Editing a minibinder against ribonuclease P protein

The binder covered a surface of the Coprothermobacter ribonuclease P protein component that was built from strands and their neighbouring helices and loops. Lysines and arginines lay there alongside valines and tyrosines, and the 70-residue binder laid two helices across them. The structures and every effect on binding were computed, judged from a model's prediction of the interface rather than measured.

Target sequence: MRRSLRLQGKKNFSRVYKEGSVVRSDYVVVYFLPASEQRVAVVVSKRFGNAVRRNRIRRLLLEAWQENHDHLPSGYYIILPRSSLLSVEENVWRSKVKELFHEWQWASGKNSPHCSAVL

Starting binder: SLLERMAIGSQIYDSLLDYQVYLMQQGKSKENLAKMDAAMALMETLEAAFEENLPAAEEEEKEEEEQQQQ

The predicted pose of the binder on its target:
Amino acid sequence: MRRSLRLQGKKNFSRVYKEGSVVRSDYVVVYFLPASEQRVAVVVSKRFGNAVRRNRIRRLLLEAWQENHDHLPSGYYIILPRSSLLSVEENVWRSKVKELFHEWQWASGKNSPHCSAVL
Amino acid sequence: SLLERMAIGSQIYDSLLDYQVYLMQQGKSKENLAKMDAAMALMETLEAAFEENLPAAEEEEKEEEEQQQQ
Repeated sequence: MRRSLRLQGKKNFSRVYKEGSVVRSDYVVVYFLPASEQRVAVVVSKRFGNAVRRNRIRRLLLEAWQENHDHLPSGYYIILPRSSLLSVEENVWRSKVKELFHEWQWASGKNSPHCSAVL
Repeated sequence: SLLERMAIGSQIYDSLLDYQVYLMQQGKSKENLAKMDAAMALMETLEAAFEENLPAAEEEEKEEEEQQQQ
């Protein structure tokens, strides 16, 4: 995992949450704010369990994002798992999250009916 | 019980997350941004409660398993 791709700083998180766009899928919510850099953070609430469980979820979500990052638009990504992720086997939600990022341009709504693109 | 309280808190957290998504899809009016701030404050409160209620023994057991899997 490349550490230089991590989003850091409370001000950056606040900007993404309030100024960005959002995509909701079955197992994650992803906030995105266009920017010249490509950065990512995964926020795993303590409701998902102990540190071992949370770190595994974090690593697998980052992997799904990183597998696709070469074709994702530049900007700041914040990935949050939904509780539904705990209702299925790990390989099911991993596959769906990878699919979300593979189809990101459609999901993020340059022309999507679900999300206004920031133009 | 502790487990029941964490489950209820988790359901509320998910509902707040869905509410944030709904608000952002409706637009960034002054009213919707204020509702976003209120939802975020509630989510932070729930997160602090989750942190206080996690069993320390469960964390120690999982940390030991991670170390022993090498």

Each step edited the baseline, meaning the best binder so far.

Step 1, F50Q, gave a poorer predicted binder. The phenylalanine, in the second helix, had rested against target K46 and R47, whereas glutamine only grazed R47. The binder shifted, and its D14 lost a salt bridge to R47. The ring probably suited the long hydrocarbon stems of these basic residues.

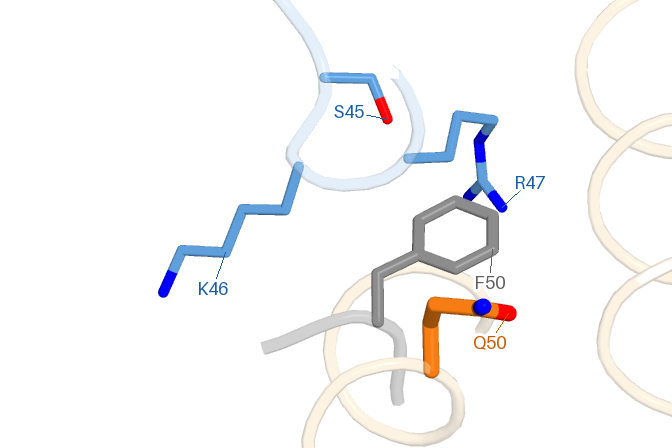
F50Q beside target S45, K46 and R47, with the old side chain gray, the new one orange and target residues blue. Only one of the repeated predictions is pictured each time, with dashes for its possible hydrogen bonds; the description keeps to bonds found in a majority of the models.

Step 2 combined Q20R, E47Q and E58Q, and the result was a far poorer predicted binder. Binder E47 had hydrogen-bonded to target S45 and the K46 backbone, while the other two positions hardly reached the target. The variant could not be placed reliably. Removing two acids and adding an arginine may have been unfavorable against so basic a surface.

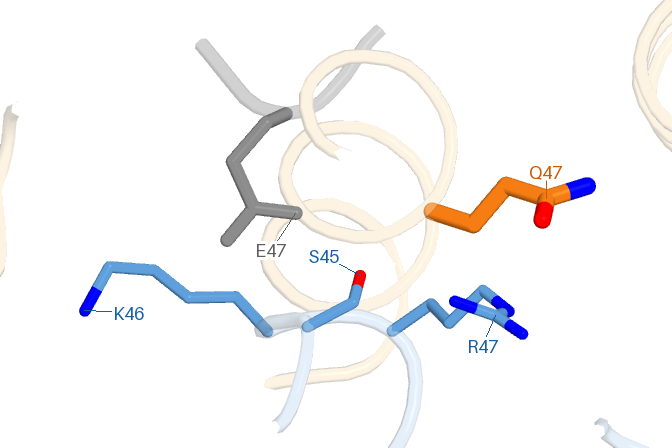
E47Q, overlaid on the earlier pose, with target S45, K46 and R47.

With D18G, D37V and L54F, step 3 produced a much poorer predicted binder, with no dependable pose. Binder D18 had formed salt bridges with target R24 and R82, and binder D37 with target K18. Neither replacement could supply that charge, although the edit at L54, which had touched target G49, may also have mattered.

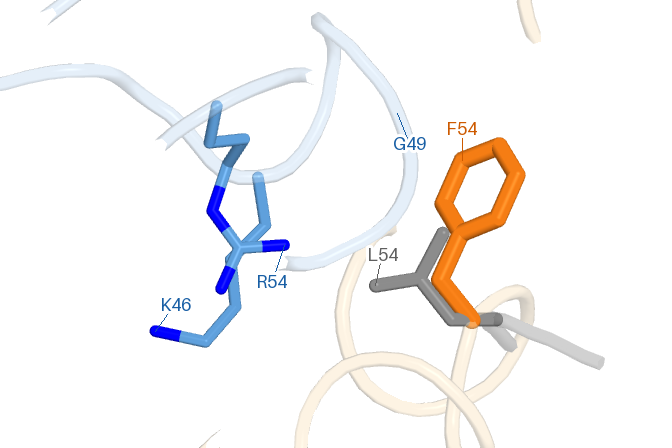
L54F near target K46, G49 and R54.

In step 4, D18P, L54R and K62R made a far poorer predicted binder whose placement was uncertain. Proline removed the acid facing target R24 and R82 and may have distorted the first helix. Binder R54 added positive charge near a basic region, while K62 had made no lasting contact.

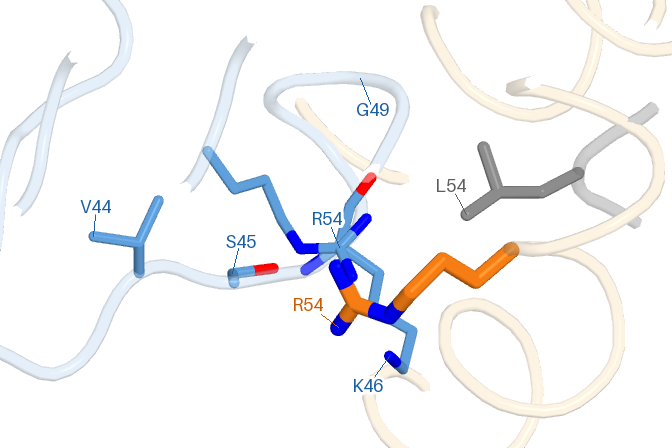
L54R, overlaid on the earlier pose, with target V44, S45, K46, G49 and R54.

E58M, in step 5, gave neither a better nor a poorer predicted binder and was not kept. Both side chains only brushed target N50, and new contacts from binder M24 to target S21 and Y31 brought no evident benefit.

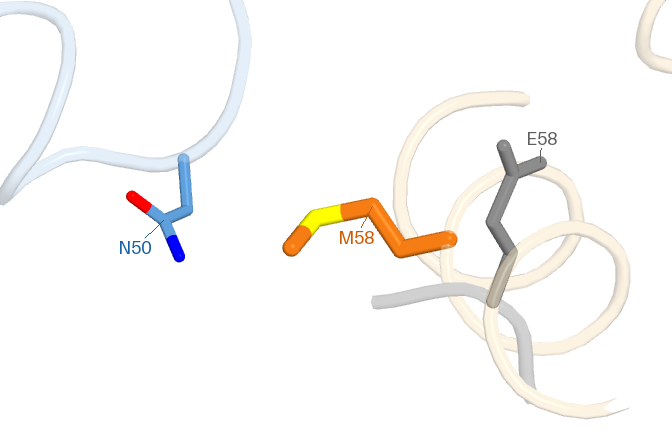
E58M beside target N50, with the old binder overlaid on the new pose.

Step 6, E47D, yielded a better predicted binder and became the baseline. Aspartate, one carbon shorter, kept the hydrogen bonds to target S45 and the K46 backbone and added a salt bridge to K46. Binder E51 also paired with that lysine, and binder L54 reached target N50. The shorter acid apparently held its charge in a more useful place.

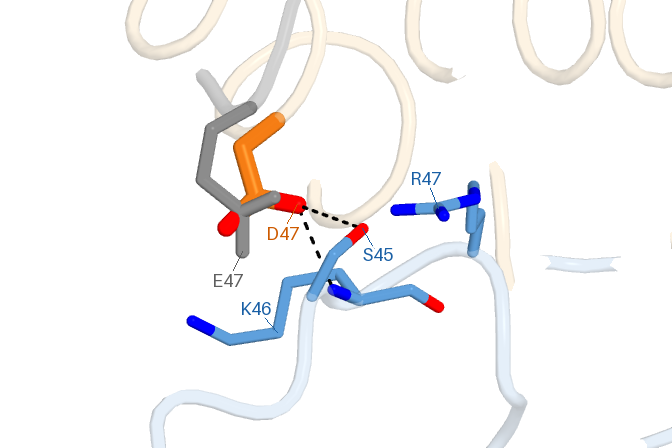
E47D with target S45, K46 and R47.

Step 7 introduced V21W, M40K and E51D, making a poorer predicted binder. Tryptophan kept the valine's contacts with target V22 and R24 but lost V29, and lysine scarcely met target Y17, where methionine had packed. Binder D51 still paired with target K46, but D47 lost its salt bridge there. Looser packing may have contributed, though no edit was isolated.

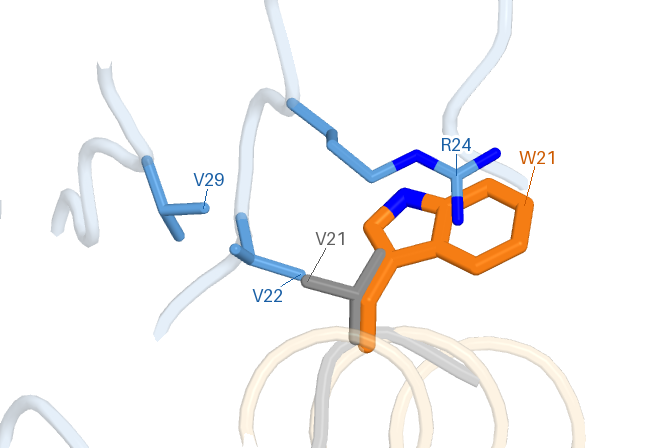
V21W with target V22, R24 and V29.

Q25M, D47E and F50N left step 8 a far poorer predicted binder that could not be positioned with confidence. Binder Q25 had only skimmed target N111, so the likelier causes were restoring the longer acid and removing the ring beside target K46 and R47. Related single edits pointed the same way.

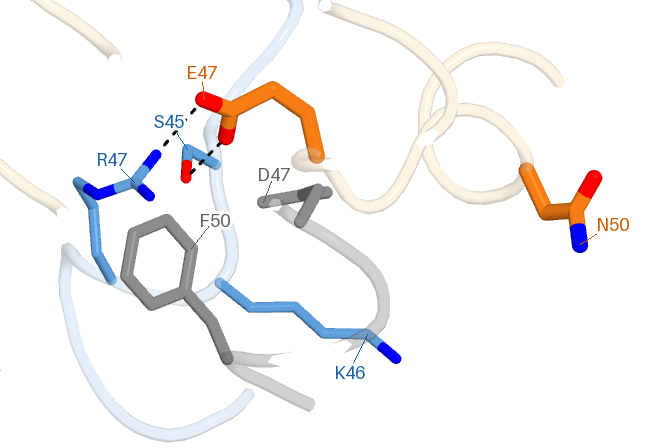
D47E and F50N with target S45, K46 and R47.

Step 9 tried Q20L, M36N and L54F and gave a much poorer predicted binder. Binder Q20 had grazed target Y31, M36 had lain against target Y17, and L54 against target G49 and N50. A short, polar asparagine may have covered the tyrosine badly, but there was no reliable pose to check.

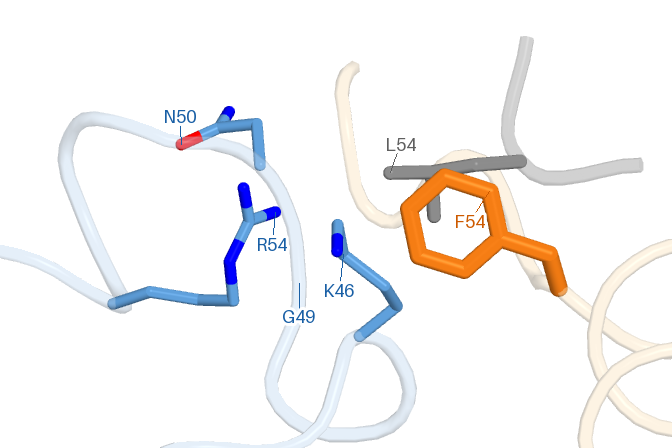
L54F, overlaid on the earlier pose, with target K46, G49, N50 and R54.

In step 10, L17W, M40R and E51N resulted in a far poorer predicted binder, again without a trustworthy pose. The original residues had met target V29, Y17 and K46, respectively. Crowding at the valine, charge at the tyrosine and the loss of a salt bridge to the lysine were all plausible causes.

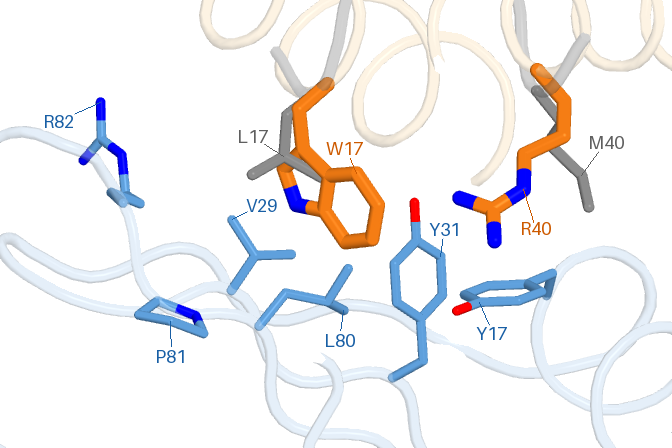
L17W and M40R, overlaid on the earlier pose, with target Y17, V29, Y31, L80, P81 and R82.

The step 11 variant, carrying S10D, K28M and L33M, was a far poorer predicted binder. Binder D10 replaced serine's hydrogen bonds to target R47 and S83 with a salt bridge to R47, but the pose shifted and binder D14 lost its own bridge. The two acids may have competed for one arginine. Binder M28 also lost contact with target E19, and M33 hardly reached target K18.

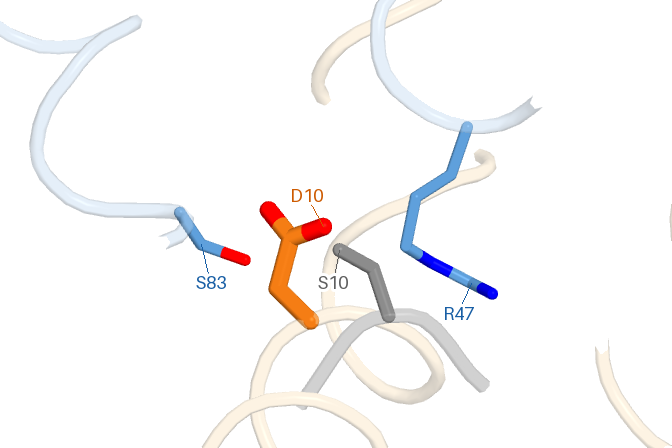
S10D with target R47 and S83.

Step 12, L54E, made a poorer predicted binder. Leucine had sat against the target loop at G49 and N50, which glutamate only brushed, and binder D47 lost its hydrogen bond to target S45. Although target R54 was nearby, no salt bridge formed, suggesting that packing mattered more here than charge.

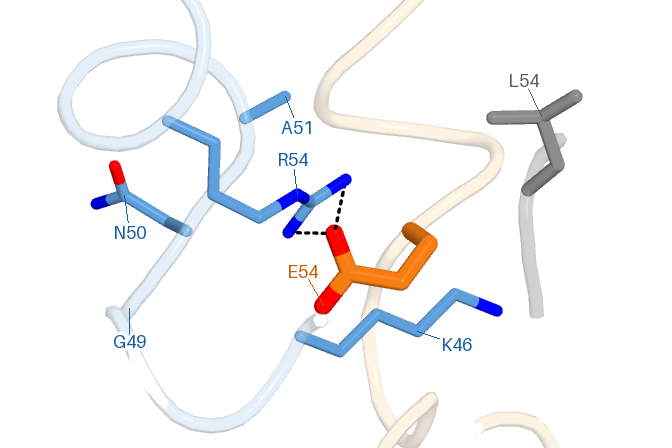
L54E with target K46, G49, N50, A51 and R54, the old binder overlaid on the new pose.

L17N alone, in step 13, gave a far poorer predicted binder with no reliable placement. This first-helix leucine had packed against V29 on a target strand. Asparagine is similar in size but polar, so the position probably depended on hydrophobic contact.

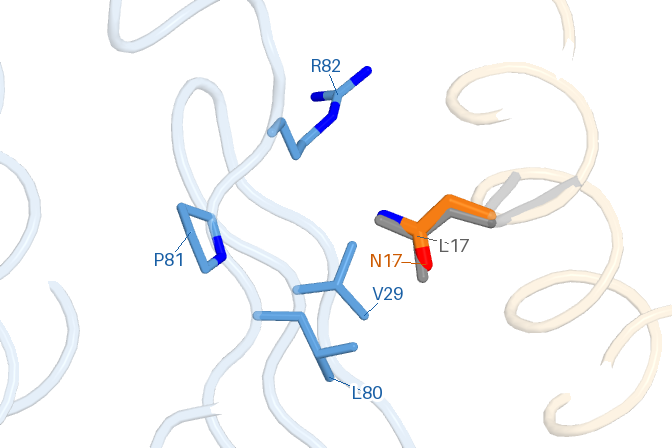
L17N, overlaid on the earlier pose, with target V29, L80, P81 and R82.

Step 14 combined D14E, S15A and M36W into a far better predicted binder, and all three edits joined the baseline. The longer E14 kept the bonds to target R47 and S83 and added a salt bridge to R82. Binder W36 retained packing against target Y17, extended it to K18 and hydrogen-bonded to Y31. Position 15 made no lasting contact before or after. The gains apparently outweighed the loss of binder S10's hydrogen bonds and of binder M24's contact with Y17, but no single edit could be credited.

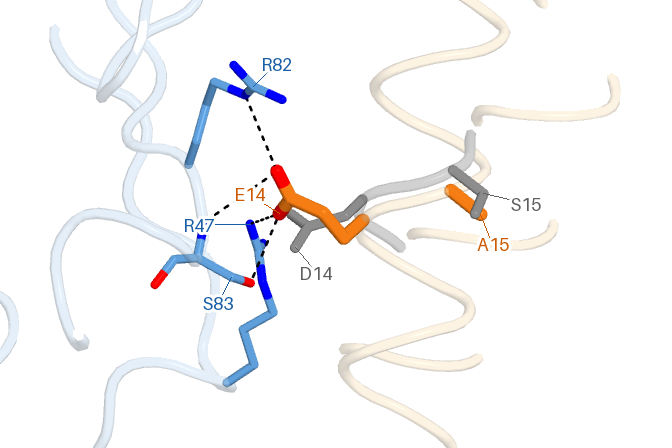
D14E and S15A with target R47, R82 and S83.

With E14P, Q25P and E58F, step 15 was a much poorer predicted binder. The prolines gave up E14's network and Q25's hydrogen bond to the target V22 backbone, and probably disturbed the first helix. The binder adopted a different pose, with position 58 leaving target N50 for target F13, A41 and V43.

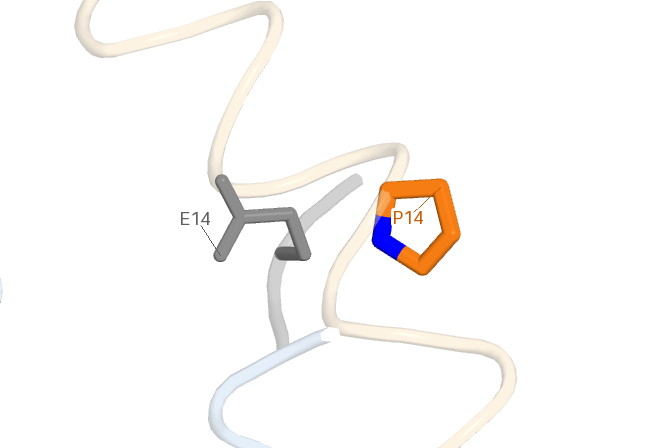
E14P, with the old binder overlaid on the new pose and no target residue close enough to draw.

Step 16, T45K, gave a comparable predicted binder, and the baseline stood. Neither side chain made steady contact with the target, which probably explained why this second-helix position tolerated the charge.

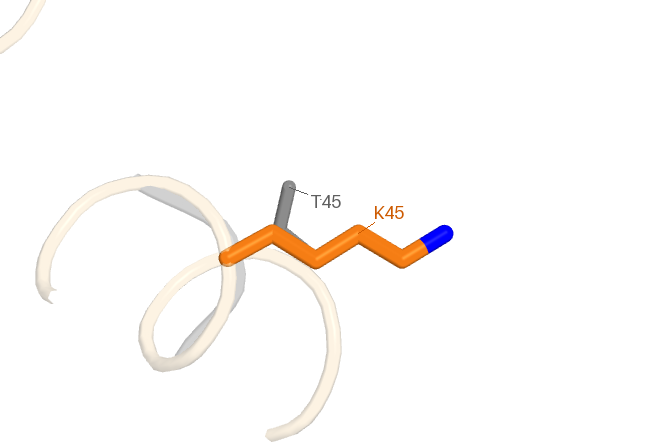
T45K, with no target residue close enough to draw.

In step 17, S10D, Q25A and F50D produced a far poorer predicted binder. Both new aspartates formed salt bridges with target R47, but binder E14 lost its own, echoing step 11. The pose shifted, and the packing of binder F50 and L54 disappeared along with Q25's bond to target V22. The new charge pairs seemed a poor trade for the contacts lost.

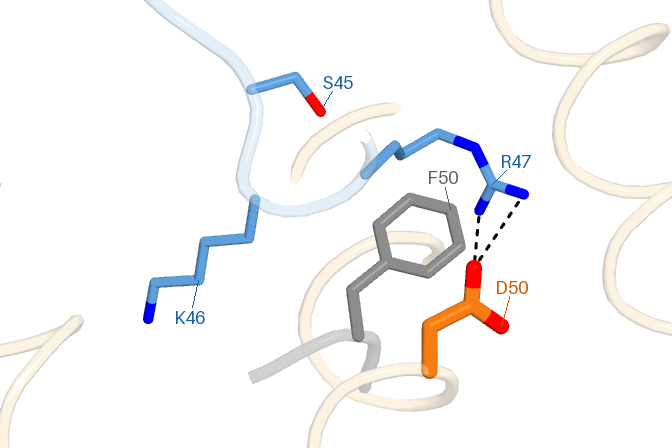
F50D with target S45, K46 and R47.

The best design overall came from step 14. Carrying D14E, S15A, M36W and E47D, it was a far better predicted binder than the start.

Final binder: SLLERMAIGSQIYEALLDYQVYLMQQGKSKENLAKWDAAMALMETLDAAFEENLPAAEEEEKEEEEQQQQ

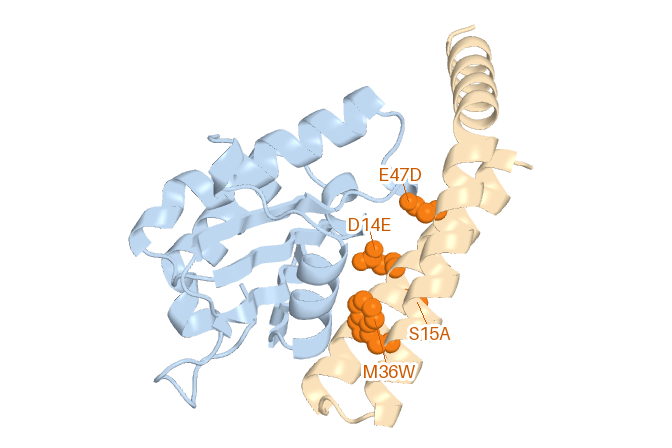
The final complex, with the target pale blue, the binder pale orange and side chains that differ from the start as orange spheres.

Against this target, the predictions favored well-placed acids combined with hydrophobic packing. Single edits gave the clearest support to binder leucine at 17 against target V29, aspartate at 47 beside target S45 and K46, phenylalanine at 50 against target K46 and R47, and leucine at 54 against target G49 and N50. Combined edits and modelled contacts suggested glutamate at 14 between target R47 and R82, acids at 18 and 37 for target R24, R82 and K18, and tryptophan at 36 by target Y17 and Y31. The predictions disfavored polar replacements at binder positions 17, 50 and 54 and, less certainly, prolines in the first helix, added positive charge at the interface and extra acids crowding target R47.